The target is a MerR family transcriptional regulator from Actinomycetes.

Target sequence: MDTSVNGIADSAGELRDDRSVPRYQIGTVAERTALSHNTLRHWHEAGLVSPSGRSEGGFRLYSDADIERILVIRRMKPIGFTLEQMQQLLDVLDVLQSDESGPEDRATARATLQEFAQQTRQSVDRIRRHLAYGTEFAALLADLLRASEPGDPPTS

Starting binder sequence: GITREKLEKFRDKLIDYLDAGNKYVEVLEAYLKGEVSDEELEKALEDAAETMREMIAAFEKLIR

Modelled complex:
């Protein structure tokens, strides 16, 4: 389907142009992404996600595409990914979203994205397992304390 | 040396740490779903870190 003139009404063509339009001040972005202003400023200063434009009053504005990038790297923050790894993830997304990327590059980018998602799931599961082991250890301590109470019969 | 009183103190601090850790996991899962802020996640992490410091201090007294 040719998206030139017909693409103005085409739902796919509509999304690309609208997604890049600067619309939102940092307060709205913070609400939509559930992130503090400090985190959003830090990511801007680090070059991860920069506001795509300014209002007539000079306020920085983010686009829908900017918010999508923020939501992707937001999940990496608590897992301990570095700013460099977050940038790598954003580069992977750029490959997947670019019409100029070839099939081999897209396949590599998809595999990289899946690897990041798996690392996130594995990190949460590891924390849960460590806490479960700790709970078992606490129960062992409680049993040992109960067995050594004055007046309890000796265990044999 | 190890005494019953020191062991009870360490057990109590271990339980406090495990409770805070489990709370942190609940908040982390909500954060990943977009239901809570990074500020709430940071507070849950700091609460867990404080209970860990108290647990470590109790362990050091236990083995002294």

All structures and binding effects described here come from prediction rather than measurement.

The predicted change in binding for p.Arg11Tyr is an increase. In the binder's first helix, Arg11 lies against target Leu141 and Leu145. Tyrosine keeps the Leu145 contact and trades Leu141 for target Ala138 and Ala142, while binder Asp38 gains a contact with target Lys77. A broad ring probably covers the small, nonpolar alanines better than a flexible, charged chain does. This variant becomes the current lead.

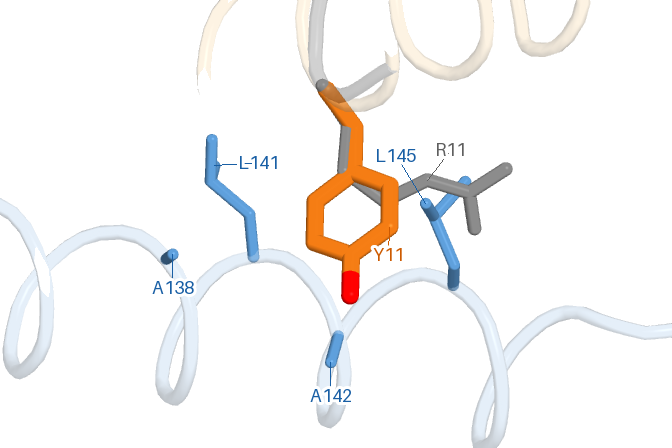
The p.Arg11Tyr site, with the old side chain in gray, the new one in orange, and target Ala138, Leu141, Ala142 and Leu145 in blue. Only one of the repeated predictions is pictured each time, with dashes for its possible hydrogen bonds; only those that persist from model to model count as bonds in the text.

Bearing the p.Asp38Glu substitution, the binder is predicted to bind less strongly than the current lead. Asp38, in the second helix, hydrogen bonds to target Ala34, Ser36 and Thr39. Glutamate keeps these bonds and adds a salt bridge to target Lys77, but packing against Ser36 is lost, as are hydrogen bonds from binder Tyr31 and Leu32. The extra methylene may shift the neighboring interface. Asp38 stays.

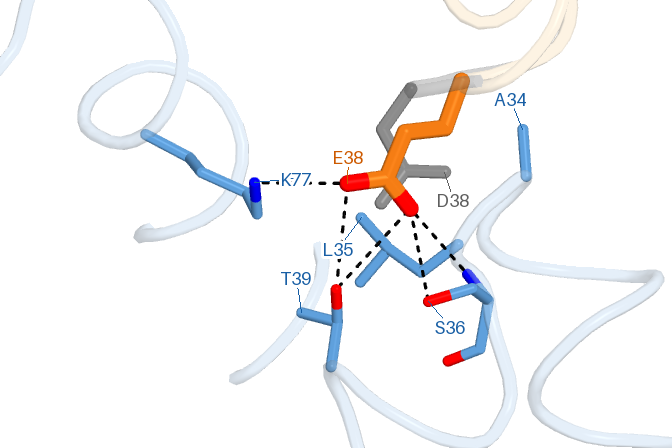
The p.Asp38Glu site with target Ala34, Leu35, Ser36, Thr39 and Lys77.

The substitution p.Leu28Asp is expected to make binding far worse. Leu28, in the first helix, rests on target Pro78. The variant cannot be placed reliably on the target, so its contacts are unknown. A likely explanation is the cost of putting a carboxylate, which prefers water, against a nonpolar surface. Leucine is retained.

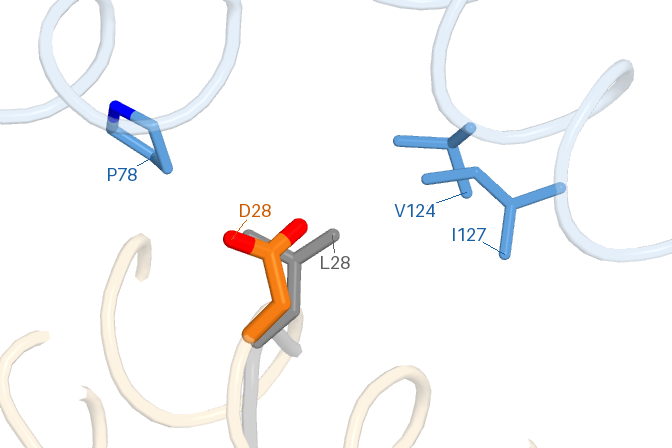
The p.Leu28Asp variant laid onto the earlier design's pose, with target Pro78, Val124 and Ile127.

For p.Leu7Phe, the computed change is a large decrease in binding. Leu7, in the first helix, touches target Leu145. Phenylalanine keeps that contact and also reaches target Leu141, as does binder Tyr11. These added contacts do not explain the loss, although a rigid ring may fit the space poorly. The current lead is unchanged.

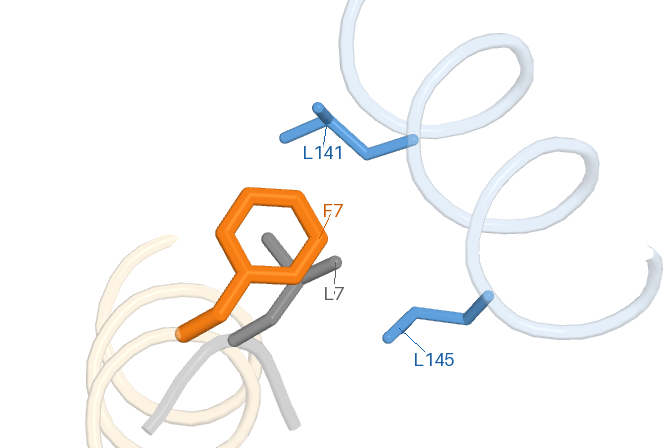
The p.Leu7Phe site with target Leu141 and Leu145.

With p.Leu18Ala, the binder is predicted to bind much less strongly. Leu18 projects from the middle of the first helix onto target Leu131 and Gly134. Glycine leaves a hollow on a helix surface that leucine can fill and alanine probably cannot. This reading is tentative, because the variant yields no trustworthy bound arrangement. Leu18 is kept.

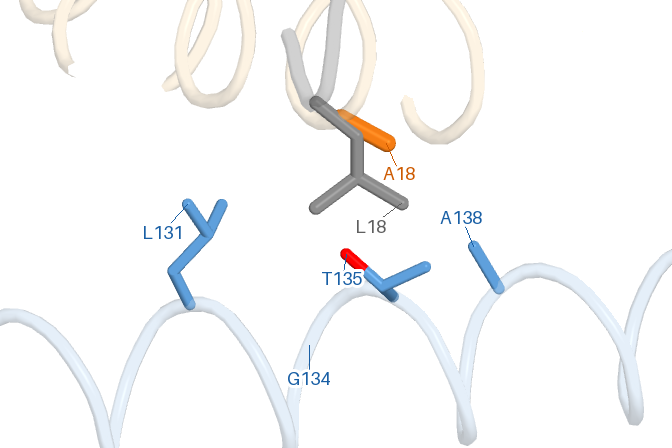
The p.Leu18Ala site with target Leu131, Gly134, Thr135 and Ala138.

The substitution p.Gly34Leu makes the modelled binding better. Gly34, in the loop between the binder's helices, only grazes target Ala34 and Arg74. Leucine settles against target Leu71 and Arg74, plausibly burying nonpolar surface that glycine leaves open. Elsewhere, binder Val25 gains a contact with target Arg128, and binder Asp38 loses its contact with target Lys77. The current lead now carries Tyr11 and Leu34.

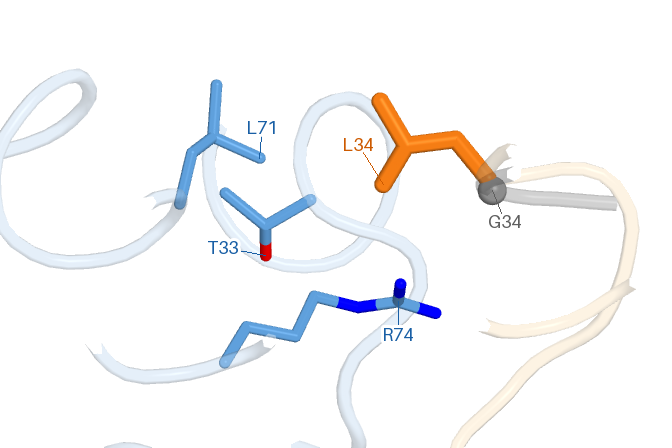
The p.Gly34Leu site with target Thr33, Leu71 and Arg74.

The predicted change in binding for p.Asn22Tyr is essentially none. Asn22, in the first helix, hardly reaches target Leu131. Tyrosine lies against that residue and hydrogen bonds to its backbone and to target Thr135. However, binder Tyr17 loses a hydrogen bond to target His130, so the gains and the loss may cancel. The substitution is not carried forward.

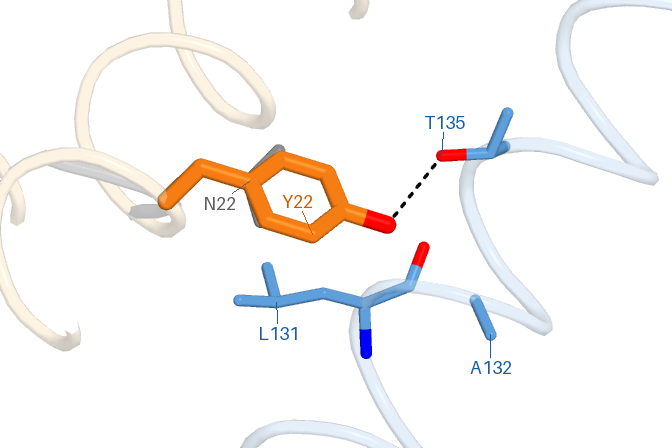
The p.Asn22Tyr site with target Leu131, Ala132 and Thr135.

Bearing p.Glu8Asp, the binder is expected to bind less strongly. Glu8, in the first helix, leans on target Leu145, which the shorter aspartate only brushes. Packing is also lost between binder Arg4 and target Glu149, and between binder Leu32 and target Arg75. Since the charge is the same, reduced reach is a likely cause. The variant is set aside.

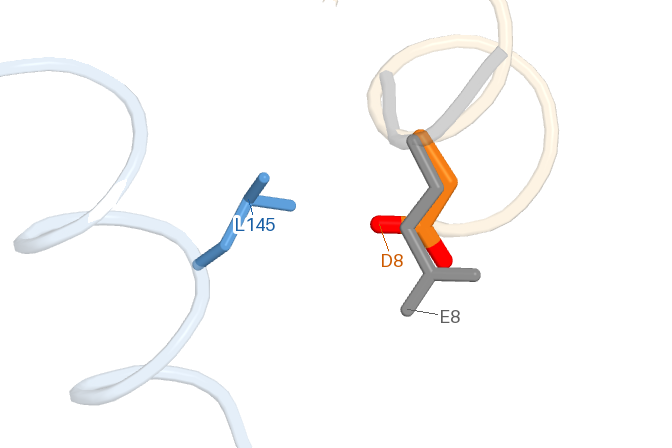
The p.Glu8Asp site with target Leu145.

At the same position, p.Glu8Lys is predicted to make binding better. Lysine preserves the contact with target Leu145, which its long run of methylenes should suit. Nearby, binder Arg4 gains packing against target Ser148 and gives up a salt bridge to target Glu149. The contacts do not settle whether length or reversed charge is responsible. Lys8 joins Tyr11 and Leu34 in the current lead.

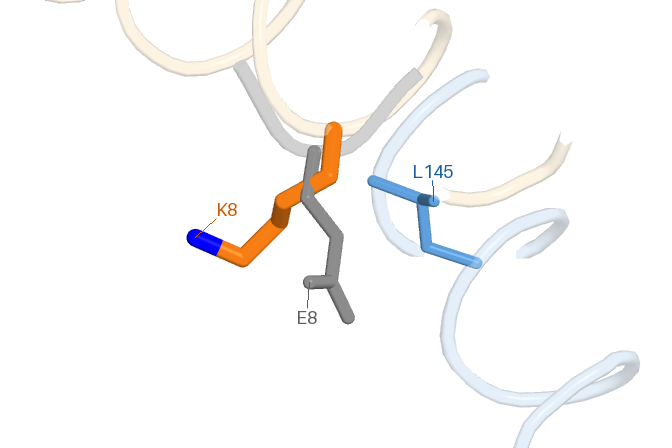
The p.Glu8Lys site with target Leu145.

The computed effect of p.Tyr31Phe is a decrease in binding. Tyr31, near the end of the first helix, lies against target Arg74 and Pro78, and its hydroxyl bonds to the Arg74 backbone. Phenylalanine keeps the packing and the hydrogen bond made by its own backbone, and adds a contact with target Leu35. Losing the hydroxyl's bond apparently outweighs this gain, and Tyr31 stays.

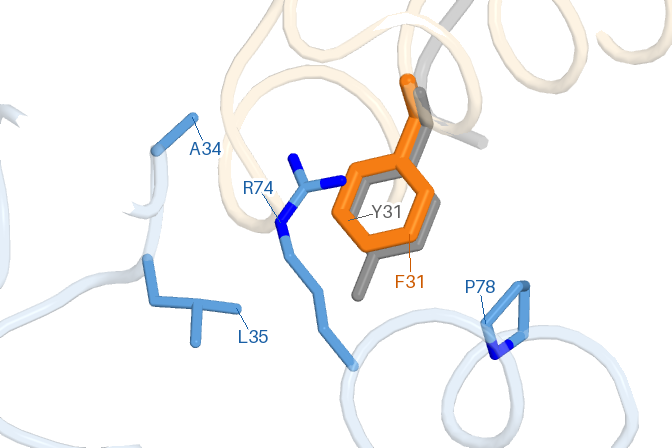
The p.Tyr31Phe site with target Ala34, Leu35, Arg74 and Pro78.

Carrying p.Leu7His, the binder is predicted to bind far less strongly. In the current lead, Leu7 nestles against target Leu144 and Leu145, whereas histidine makes only a glancing contact with Leu145. Binder Arg4 also loses its packing and hydrogen bond with that residue. A polar ring seems ill suited to this patch, and a new salt bridge from binder Glu42 to target Lys77 does not compensate. Leu7 remains.

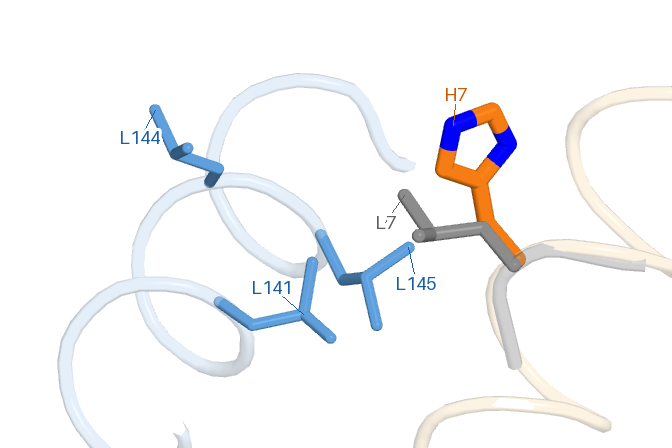
The p.Leu7His site with target Leu141, Leu144 and Leu145.

The substitution p.Tyr31Asp makes the modelled binding far worse. Aspartate forms salt bridges with target Arg74 and Lys77, but forfeits the hydroxyl's hydrogen bond and the ring's packing against target Arg74 and Pro78. Among other shifts, binder Leu28 leaves target Pro78 and binder Leu34 leaves target Leu71. Charge pairing appears to be a poor replacement for this packed cluster, so tyrosine is retained.

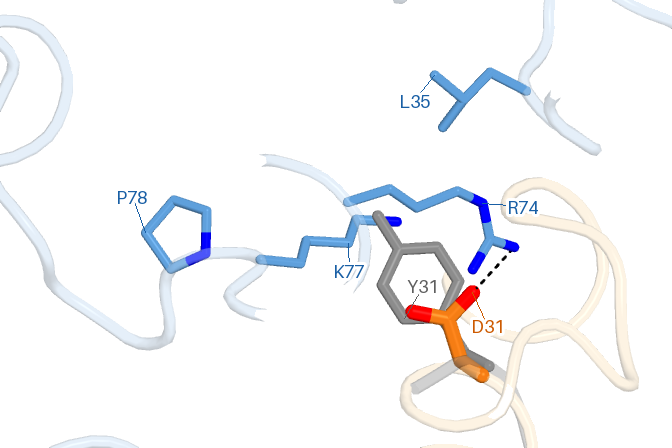
The p.Tyr31Asp site with target Leu35, Arg74, Lys77 and Pro78.

For p.Leu41Phe, the predicted change is a decrease in binding. At this position in the second helix, both leucine and phenylalanine touch target Pro78, and the variant adds a salt bridge between binder Glu42 and target Lys77. The contacts leave the decline unexplained, though the larger ring finds no new partner. The current lead keeps Leu41.

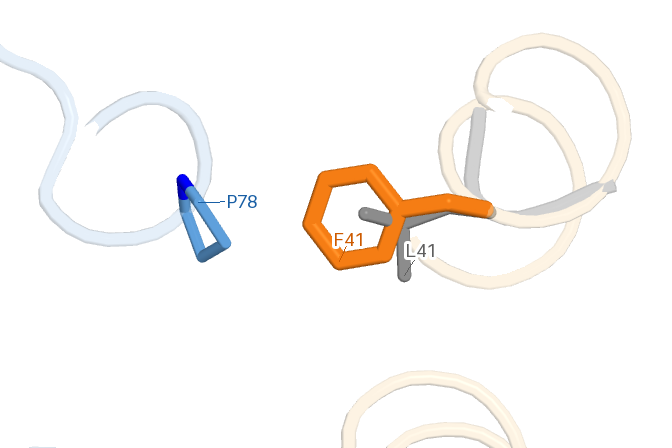
The p.Leu41Phe site with target Pro78.

Bearing p.Leu7Phe, this time alongside Lys8 and Leu34, the binder is again predicted to bind much less strongly. The ring adds target Leu141 to leucine's contacts with Leu144 and Leu145. Meanwhile, binder Arg4 gains a salt bridge to target Glu149 but loses its contact with target Pro150 and its bond to the backbone of target Ser148. The repeated result suggests that shape matters here as well as hydrophobicity. Leu7 is kept.

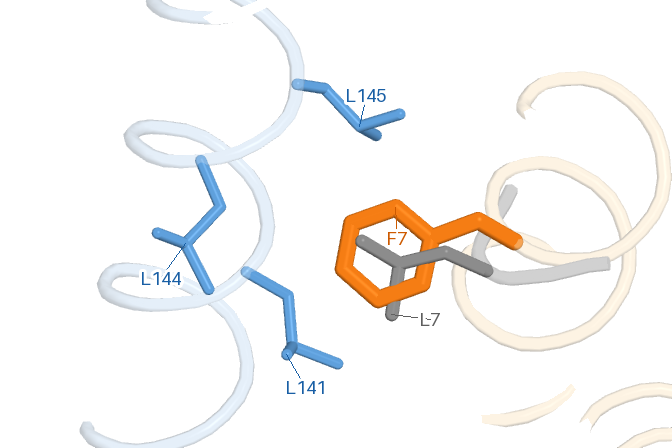
The p.Leu7Phe site with target Leu141, Leu144 and Leu145.

The substitution p.Tyr11Lys is expected to make binding far worse. Like tyrosine, lysine touches target Ala142 and Leu145, but it contacts target Leu141 in place of Ala138. Binder Arg4 also exchanges its contact with target Pro150 for a salt bridge to target Glu149. A slender, charged chain probably covers this nonpolar patch less well than a ring. Tyr11 stays.

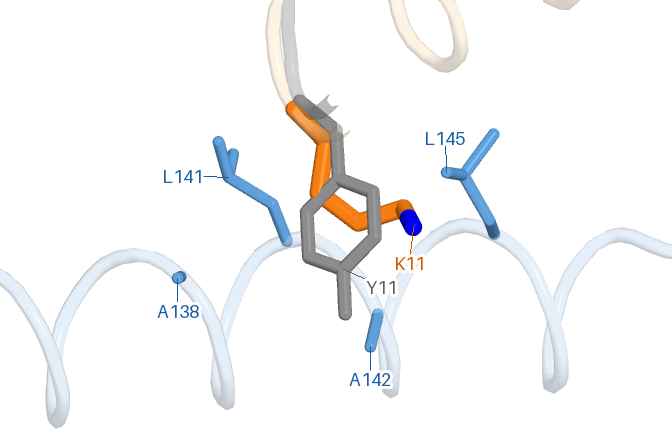
The p.Tyr11Lys site with target Ala138, Leu141, Ala142 and Leu145.

The computed change for p.Val36Leu is a large decrease in binding. Val36, in the binder's loop, hydrogen bonds through its backbone to target Arg74, whereas leucine makes no consistent contact with the target. Valine branches close to the main chain and may hold the loop in the shape this bond requires. A salt bridge from binder Arg4 to target Glu149 appears, but the variant is not retained.

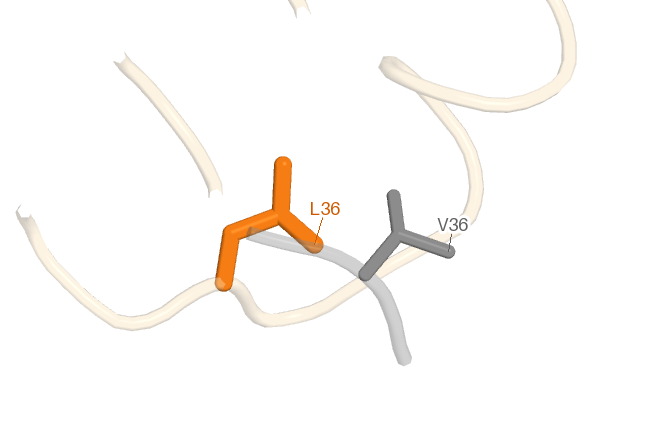
The p.Val36Leu site, with the old binder laid onto the new pose and no target residue close enough to be drawn.

With the reversion p.Tyr11Arg, the binder is predicted to bind far less strongly. Arginine contacts target Leu141, Ala142 and Leu145 and, like lysine, misses target Ala138. No contacts change elsewhere, which strengthens the inference that tyrosine's advantage comes from an uncharged ring extending over Ala138. The current lead is unchanged.

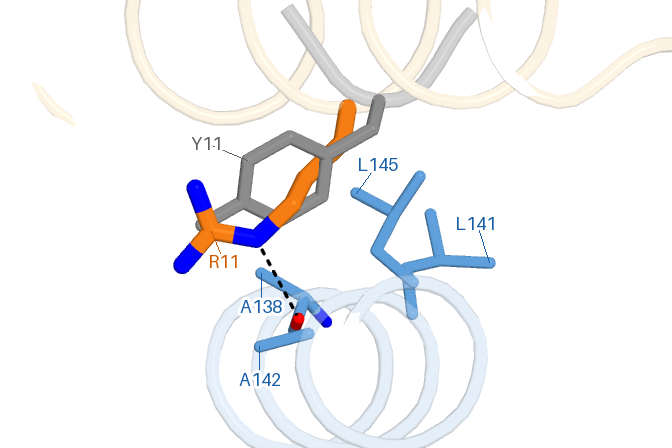
The p.Tyr11Arg site with target Ala138, Leu141, Ala142 and Leu145.

The substitution p.Arg4Met makes the predicted binding far worse. Arg4, at the start of the first helix, hydrogen bonds to the backbones of target Leu145 and Ser148 and to the Ser148 side chain, and also touches target Glu149 and Pro150. Methionine retains only packing against Leu145 and Ser148. Arginine probably caps the free carbonyls at the end of the target helix, which methionine's side chain cannot do. Arg4 stays.

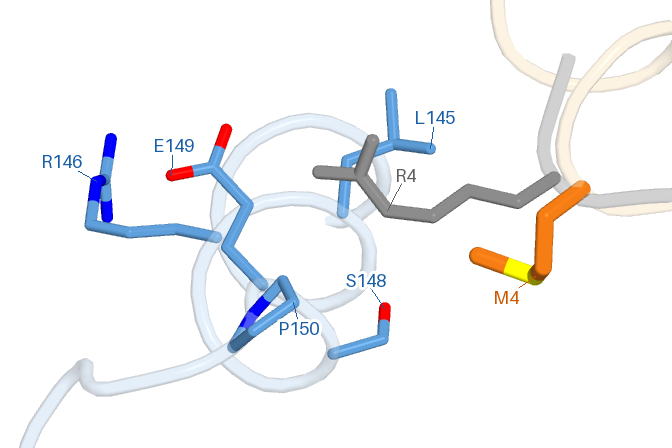
The p.Arg4Met site with target Leu145, Arg146, Ser148, Glu149 and Pro150.

The best design overall is p.Glu8Lys/p.Arg11Tyr/p.Gly34Leu. It is predicted to bind far better than the starting binder, and its interface is modelled with confidence.

Final binder sequence: GITREKLKKFYDKLIDYLDAGNKYVEVLEAYLKLEVSDEELEKALEDAAETMREMIAAFEKLIR

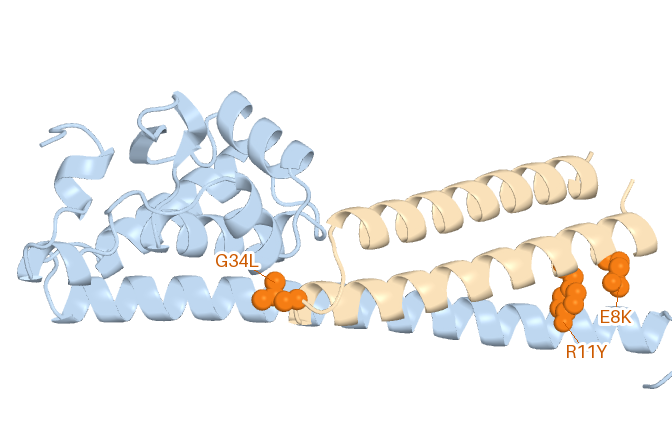
The whole final complex, with the target in pale blue, the binder in pale orange, and the side chains of p.Glu8Lys/p.Arg11Tyr/p.Gly34Leu as orange spheres.

Against this target, the predictions favor a binder whose first helix lays well-fitted nonpolar side chains along the target surface from Val124 to Leu145. Binder position 7 favors leucine over either ring tried, and position 11 favors tyrosine over lysine or arginine. Position 8 favors a chain long enough to reach target Leu145, with lysine ahead of glutamate and aspartate last. Leucine is preferred at positions 18 and 28, although the structures of the alternatives are uncertain. Binder Phe10, Leu14 and Val25 extend this face, and binder Glu29 pairs with target Arg128, but these four are untested.

The predictions also favor particular hydrogen bonds at both ends of that face. At one end, binder Arg4 engages the backbone where the target helix finishes. At the other, around target Arg74 and Pro78, the binder does best with both the ring and the hydroxyl of Tyr31, leucine at positions 34 and 41, valine at 36 with its backbone bond, and the short aspartate at 38 facing target Ser36 and Thr39.

The changes to avoid, by these predictions, are placing charged or polar groups on the nonpolar patches, shortening side chains that only just reach the target, and enlarging those that already fit. An added contact or salt bridge is no guarantee of stronger predicted binding, especially when it comes at the cost of existing packing or backbone hydrogen bonds.